# Fitting a nanobody to the helices of an exonuclease subunit

A helical surface presents a chemical problem. Its backbone hydrogen bonds are largely satisfied already, and its oily side chains lie close to charged ones, so a binder must cover the former without stranding the latter away from water. Our target, the small subunit of exodeoxyribonuclease 7 from Actinomycetes, offers such a surface, and our binder is a nanobody.

Target sequence: MANETTSTPSETPDLSHLGYEQARDELMDVVRRLETGGLTLEESLAAWERGEALAKHCQAKLDGARARLDAAIGAGNGSGNGNSNGDEG

Starting nanobody: EVQLVESGGGLVQAGGSLRLSCAASGSIYHDITERWYRQAPGKQRELVASILFGIVTDYVDSVKGRFTISRDNAENTLYLQMNSLKPEDTAVYYCWDMIIRGGLPYYWGQGTQVTVSS

Folding the sequences together gives this model.
């Protein structure tokens, strides 16, 4: 057992191992908690921060998958224009 | 105080398309969740689509593949693109927005009528 005396190990949620669907499910849970109410200010801010991080993580997963698809389609087309769907970043 | 104003409703033939808009009047704000609801005559209001933190979208099964929720941060406007419309989509559509301001304040729009004729 490693005794890692980190000062605040939960400050940044460990999202690196979450897939898109898992992050999305957690995001929906966070939003439900915020909607239901009953949280203290500190709990609400923490939930909001986690929610924003989860949403950005979901976006990064989608952007990565889209980029791989676009690269595959662009390579197949051979003409690589920069605007594939209008929805891609 | 935030006011939400829907527009873009109207009469459309089945199979057609409409784009609803919901503009927020007032100061810039940070949304947690934005949603579209609809209420047909004599029915309860039902959720149609959500967008979480302006990023993650979700839809009720009956509209998946036909409706798209999105927002334009520069215009501070929420959209609902509705394609392949059916008569059962006829309803008053409402936008709904939850923002952070030290609680769980949420705001309803006044609604915009969508009528899909066969």
């Amino acid at each position: 057992m490693a005794n890692e005396t980190t000062s605040t190990p939960s400050e940044t949620p460990d999202l690196s191992h979450l897939g898109y669907e898992q992050a999305r499910d957690e995001l929906m849970d966070v939003v439900r908690r915020l909607e239901t109410g009953g949280l203290t200010l500190e709990e609400s801010l923490a939930a909001w921060e986690r929610g924003e991080a989860l949403a950005k993580h979901c976006q990064a997963k989608l952007d990565g998958a889209r980029a791989r698809l676009d690269a595959a389609i662009g390579a197949g087309n051979g003409s690589g224009n920069g605007n594939s769907n209008g929805d891609e970043g | 105080e935030v006011q939400l104003v829907e527009s873009g409703g109207g009469l459309v033939q089945a199979g057609g398309s409409l784009r609803l808009s919901c503009a927020a009047s007032g100061s810039i704000y940070h949304d947690i969740t934005e949603r579209w609801y609809r209420q047909a005559p004599g029915k309860q209001r039902e959720l149609v689509a959500s967008i979480l933190f302006g990023i993650v979208t979700d839809y009720v099964d009956s509209v998946k593949g036909r409706f798209t929720i999105s927002r334009d941060n520069a215009e501070n406007t929420l959209y609902l693109q509705m394609n392949s419309l059916k008569p059962e989509d006829t309803a008053v559509y409402y936008c709904w927005d939850m923002i952070i301001r030290g609680g769980l304040p949420y705001y309803w729009g006044q609604g915009t009528q969508v009528t899909v004729s066969s």

Every structure here, and every gain, loss or tie, is a computational estimate rather than a measurement. Each design is compared with the parent, the best design so far. Edits are always in the binder, and numbering runs sequentially along each chain, not by an antibody scheme.

## The binding loops

The starting nanobody has no reliable pose, so its contacts are unknown. Does predicted binding rise with tyrosine in place of both Thr33 and Arg35 in CDR1, and histidine in place of Phe53 in CDR2?

Result: No, it falls. The pose remains uncertain, leaving no contacts to explain the loss.

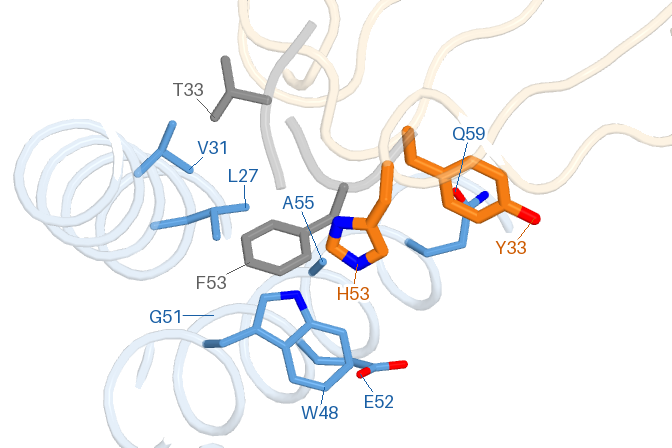
Histidine at 53 and tyrosine at 33 near target Val31 and Trp48, with old side chains gray, new ones orange and target residues blue. These views use one predicted model apiece and draw its polar contacts as dashes; some don't hold up in repeat predictions, and the text doesn't count them.

Take leucine in place of Asp31 and valine in place of Ile32 in CDR1, plus valine in place of Tyr106 in CDR3. Is this design predicted to bind more tightly than the parent?

Result: Yes, far more tightly, and it becomes the parent. A pose emerges in which Leu31 makes a backbone hydrogen bond to target Trp48, Val32 rests against target Leu34, and Val106 has no lasting contact. Removing a charge near an oily surface may help, but the three edits cannot be credited separately.

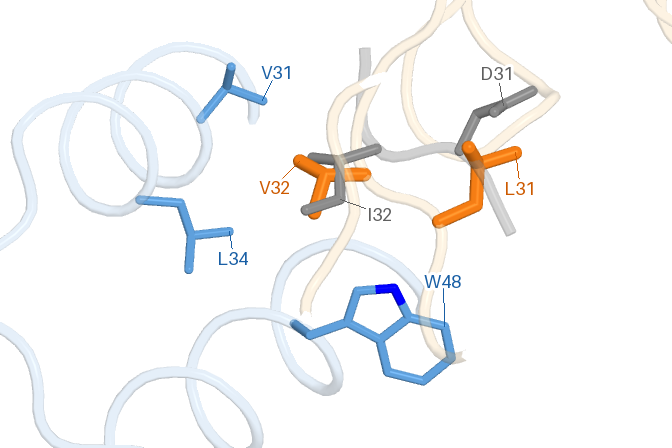
Valine at 32 and leucine at 31, with target Val31, Leu34 and Trp48.

## Around target Leu34 and Glu35

Binder Arg35 forms a salt bridge with target Glu35. Would the model bind better or worse with valine in place of Arg35?

Result: Worse, apparently. Valine loses touch with the target, probably because it has neither the reach nor the charge to pair with glutamate.

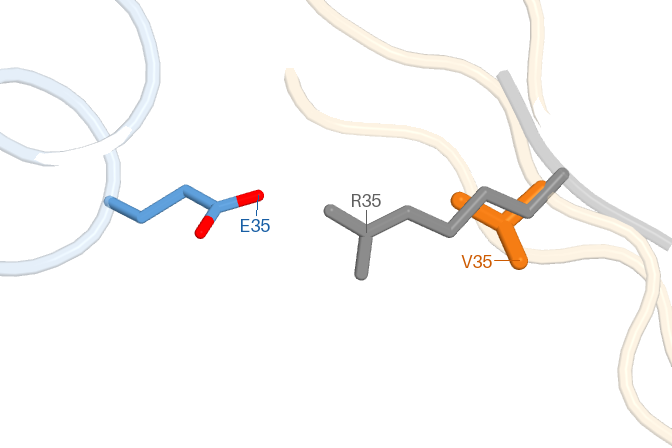
Valine in place of Arg35, with target Glu35.

In CDR3, Leu104 lies against target Leu34. With glutamine in place of Leu104, would the predicted complex be more or less stable?

Result: More stable, and the edit is kept. Gln104 only grazes target Thr36 and Gly37, so contacts do not explain the gain. Perhaps a polar side chain suits this edge of the interface.

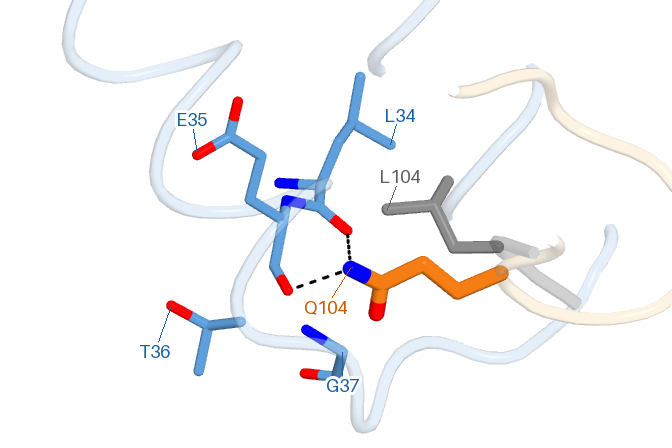
Glutamine in place of Leu104, with target Leu34 through Gly37.

## The face from target Arg24 to Gln59

Val56 in CDR2 sits against target Leu27 and Cys58. Does predicted binding rise with isoleucine in place of Val56?

Result: No, it stays flat, so the parent stands. Isoleucine also reaches target Ala55, but valine seems to cover this patch well enough.

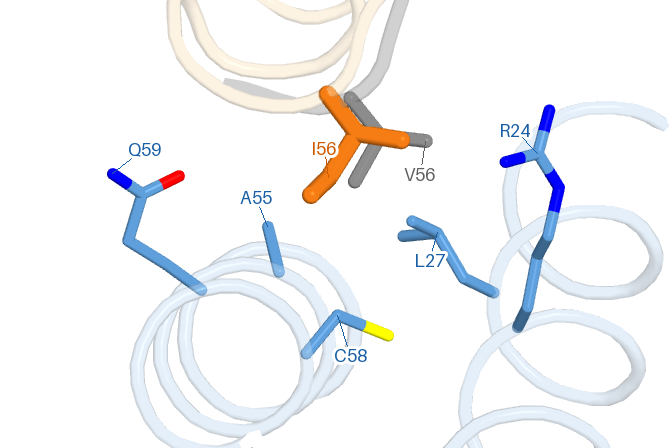
Isoleucine in place of Val56, with target Leu27, Ala55 and Cys58.

Leu31 hydrogen-bonds to target Trp48 through its backbone. With glycine in place of Leu31, is binding predicted to be tighter?

Result: No, it is far weaker. The bond disappears and Gly31 only brushes target Trp48. Glycine's flexibility may let the loop slip, so even a backbone contact can depend on the side chain.

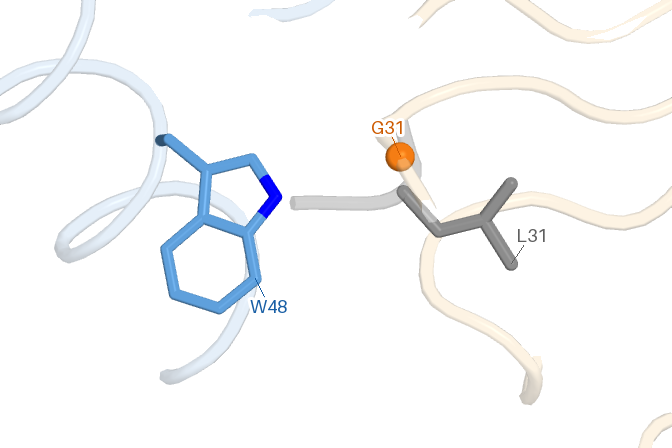
Glycine in place of Leu31, with target Trp48.

Binder Ile55 meets target Ala55, Lys56 and Gln59. Ile100 nestles among target Leu34, Ser44, Leu45 and Trp48, while Gln104 skims target Thr36 and Gly37. Would predicted binding be better or worse with glycine in place of Ile55, leucine in place of Ile100 and valine in place of Gln104?

Result: Far worse, with no reliable pose. Disturbing two packed isoleucines is a plausible cause, though no single edit can be blamed.

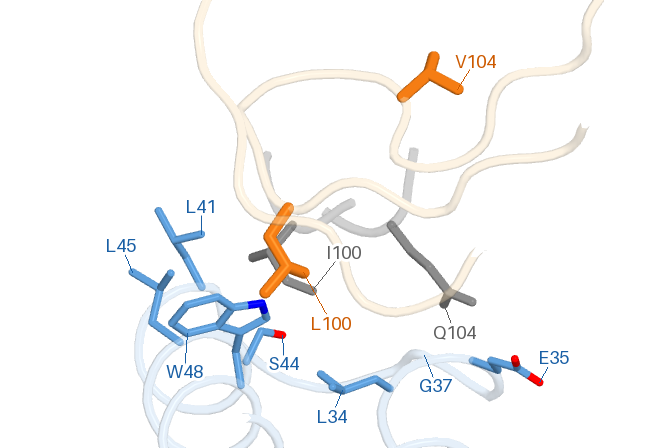
Leucine at 100 and valine at 104, overlaid on the parent's pose near target Leu34, Leu45 and Trp48.

Phe53 spreads across target Leu27, Val31, Trp48, Gly51, Glu52 and Ala55. With methionine in place of Phe53, would the modelled complex be more or less stable?

Result: About equally stable. Methionine loses target Leu27 and Val31 but keeps the rest, and binder Thr33 gains a hydrogen bond to target Glu35. A flexible hydrophobic chain apparently substitutes for the ring.

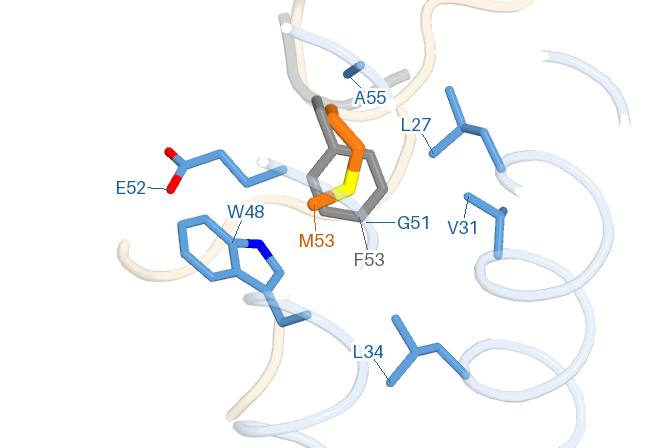
Methionine in place of Phe53, with target Trp48, Gly51, Glu52 and Ala55.

Asp58 in CDR2 makes only glancing contact with target Arg24. Does predicted binding rise with glycine in place of Asp58?

Result: No, it holds level. The contact vanishes, suggesting that these opposite charges contribute little in this parent.

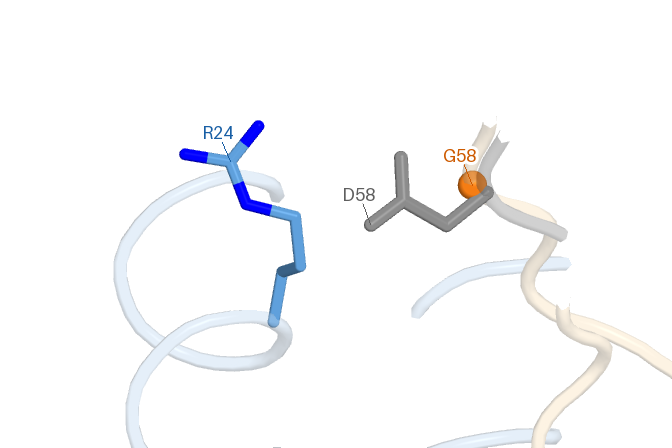
Glycine in place of Asp58, with target Arg24.

Val32 touches target Leu34, Phe53 covers the patch beside target Trp48, and Val56 meets target Leu27 and Cys58. Is binding predicted to tighten with leucine in place of Val32, glutamate in place of Phe53 and serine in place of Val56?

Result: No, it is much weaker, and the pose becomes uncertain. Glutamate would bring charge onto an oily patch near target Glu52, and serine would give up hydrophobic packing. Either could matter, as could the larger leucine.

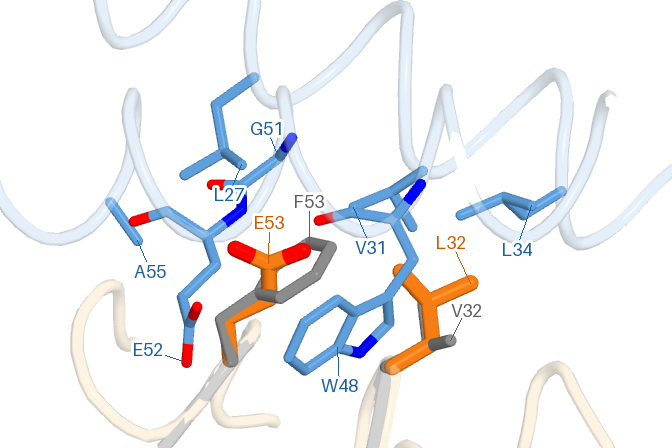
Glutamate at 53 and leucine at 32, overlaid on the parent's pose near target Leu34, Trp48 and Glu52.

Met98 in CDR3 leans on target Leu34 and Glu35. Would the model bind better or worse with arginine in place of Met98?

Result: Neither, it should be similar. Arginine lies against target Glu35 without forming a salt bridge and loses target Leu34. A nearby opposite charge does not guarantee a gain.

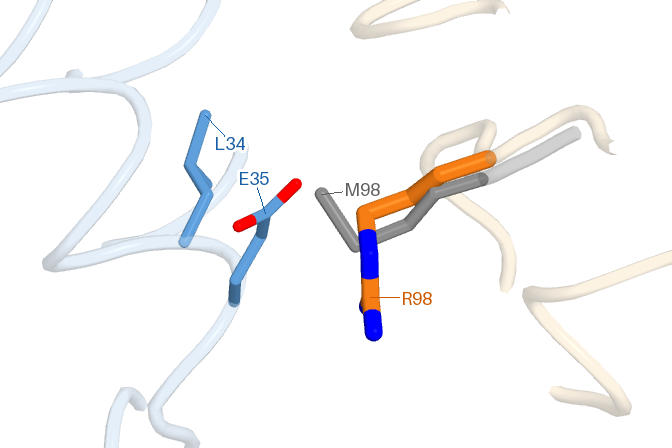
Arginine in place of Met98, with target Leu34 and Glu35.

## Target Trp48 and its surroundings

The parent still has Phe53 spanning the patch between target Leu27 and Trp48. With isoleucine in place of Phe53, would the predicted complex be more or less stable?

Result: About as stable. Isoleucine keeps target Val31, Trp48, Gly51 and Glu52. Elsewhere, binder Thr33 gains a hydrogen bond to target Glu35, and binder Met98 leaves target Leu34. Hydrophobic bulk seems sufficient here, even without a ring.

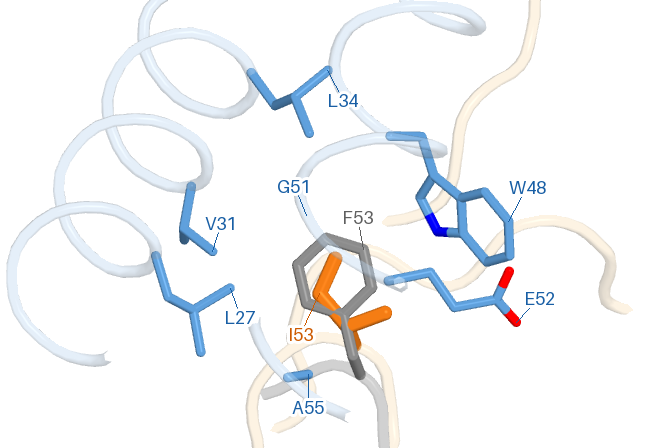
Isoleucine in place of Phe53, with target Val31, Trp48, Gly51 and Glu52.

His30 in CDR1 rests on target Leu45 and Trp48. Does predicted binding rise with glycine in place of His30?

Result: No, it is unchanged. The packing goes, but Gly30 makes a backbone hydrogen bond to target Trp48, which may compensate. Glycine is tolerated here, unlike at neighbouring position 31.

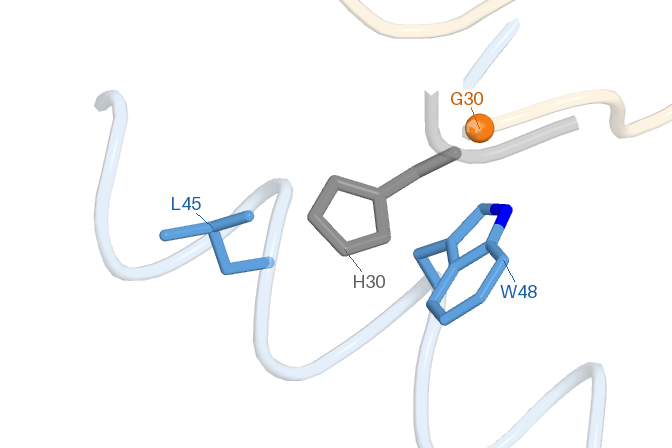
Glycine in place of His30, with target Leu45 and Trp48.

Gly102 in CDR3 just brushes target Leu41. With leucine in place of Gly102, is binding predicted to be tighter?

Result: No, it is essentially the same. Leucine finds no stable contact, probably because it points away from the target.

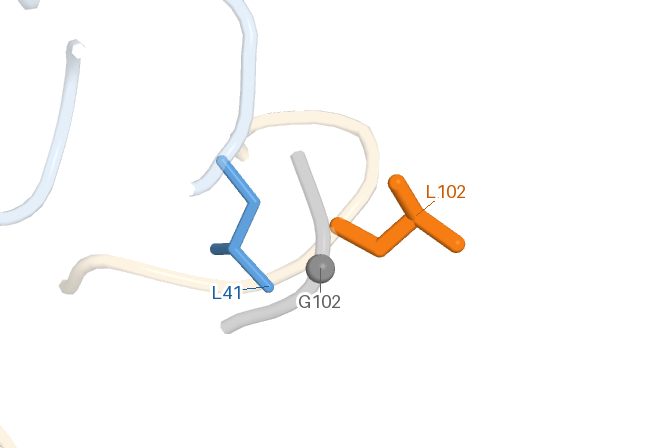
Leucine in place of Gly102, with target Leu41.

## The CDR1 and CDR3 contacts

Gln104 lightly touches target Thr36 and Gly37. Would predicted binding be better or worse with serine in place of Gln104?

Result: Neither. Serine hydrogen-bonds to the backbone of target Leu34 without any net gain. This fits the idea that polarity matters more here than a particular contact.

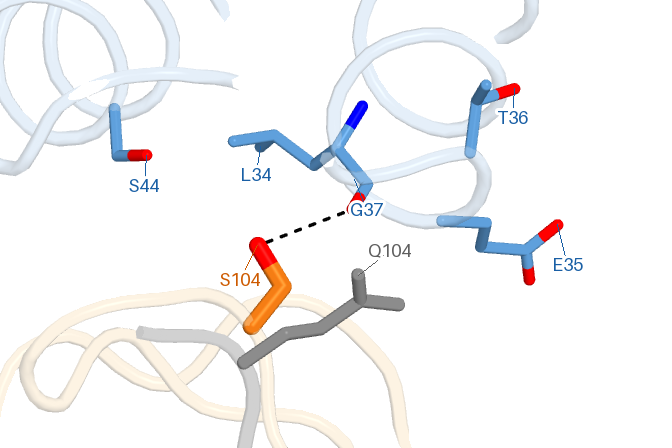
Serine in place of Gln104, with target Leu34, Thr36 and Gly37.

Consider again Leu31 and its backbone bond to target Trp48. With isoleucine in place of Leu31, would the modelled complex be more or less stable?

Result: About equally stable. The bond survives, although binder Val56 loses contact with target Cys58. Either bulky side chain seems able to hold the loop as glycine cannot.

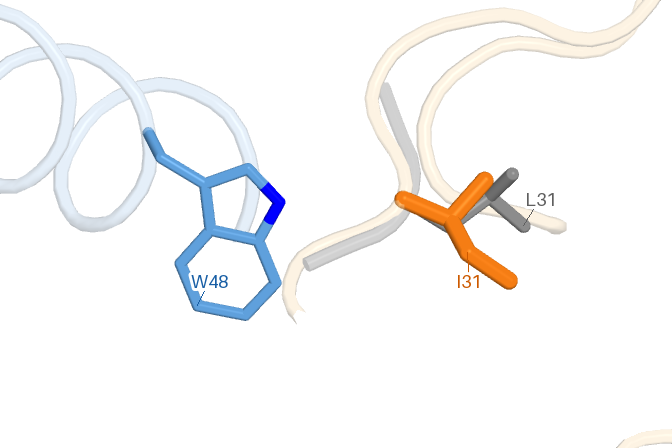
Isoleucine in place of Leu31, with target Trp48.

Binder Arg35 still pairs with target Glu35. Does predicted binding rise with glycine in place of Arg35?

Result: No, it falls. Binder Thr33 gains contact with target Val31, but the salt bridge is gone. Valine and glycine both lose ground here, which points to the charge pair as the cause.

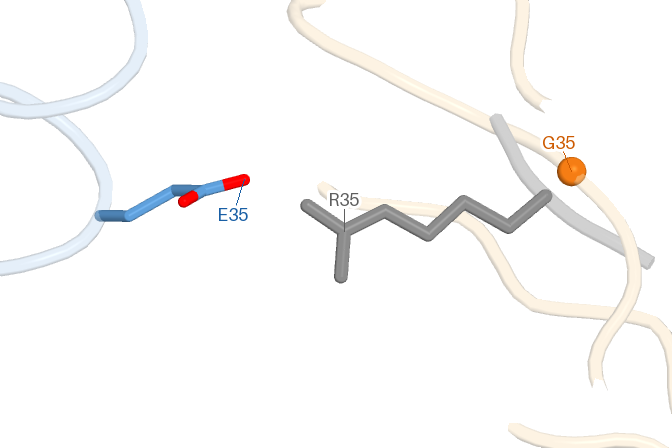
Glycine in place of Arg35, with target Glu35.

Val106 in CDR3 has no lasting contact with the target. With lysine in place of Val106, is binding predicted to be tighter?

Result: Yes, it is tighter, and the edit is kept. Lysine lies along target Glu35 and hydrogen-bonds to its backbone. Its length probably supplies the reach, and its charge may suit the acidic neighbour, although no salt bridge appears.

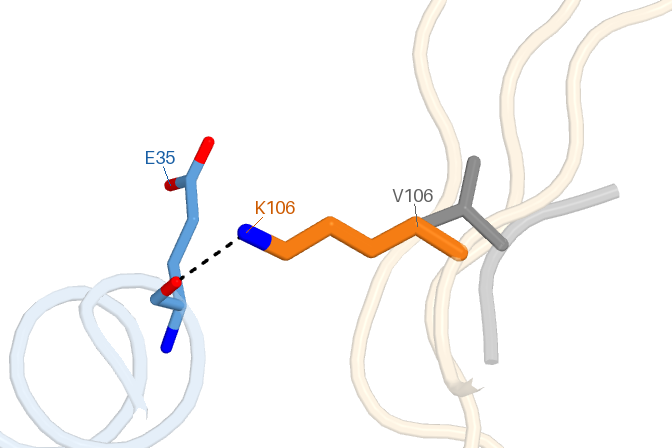
Lysine in place of Val106, with target Glu35.

## The whole interface

The best design has leucine in place of Asp31, valine in place of Ile32, glutamine in place of Leu104 and lysine in place of Tyr106. It is predicted to bind far better than the start, with moderate confidence in the interface.

Final nanobody: EVQLVESGGGLVQAGGSLRLSCAASGSIYHLVTERWYRQAPGKQRELVASILFGIVTDYVDSVKGRFTISRDNAENTLYLQMNSLKPEDTAVYYCWDMIIRGGQPKYWGQGTQVTVSS

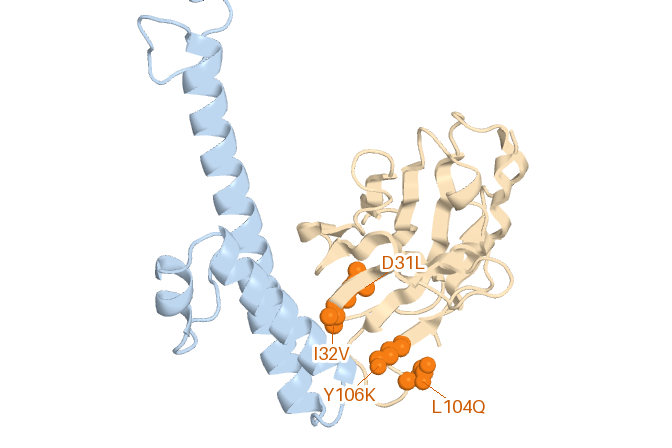
The final complex, with the target pale blue, the binder pale orange and side chains that differ from the start as orange spheres.

The predictions favor hydrophobic cover for target Leu27, Val31, Leu34 and Trp48. Binder position 53 accepts phenylalanine, methionine or isoleucine, and position 56 accepts valine or isoleucine. Position 31 needs a side chain such as leucine or isoleucine, apparently to support its backbone bond to target Trp48. Binder Val32, Ile55 and Ile100 add packing, though none is tested alone.

Around that core, the predictions favor arginine at binder position 35 and lysine at 106, both engaging target Glu35, and a polar residue at 104. Binder positions 30, 58, 98 and 102 tolerate the edits tried, although Asp58 does form a salt bridge with target Arg24 in the final model. The models argue against glycine at binder position 31, removing the Arg35 salt bridge, or replacing several packed hydrophobic residues at once.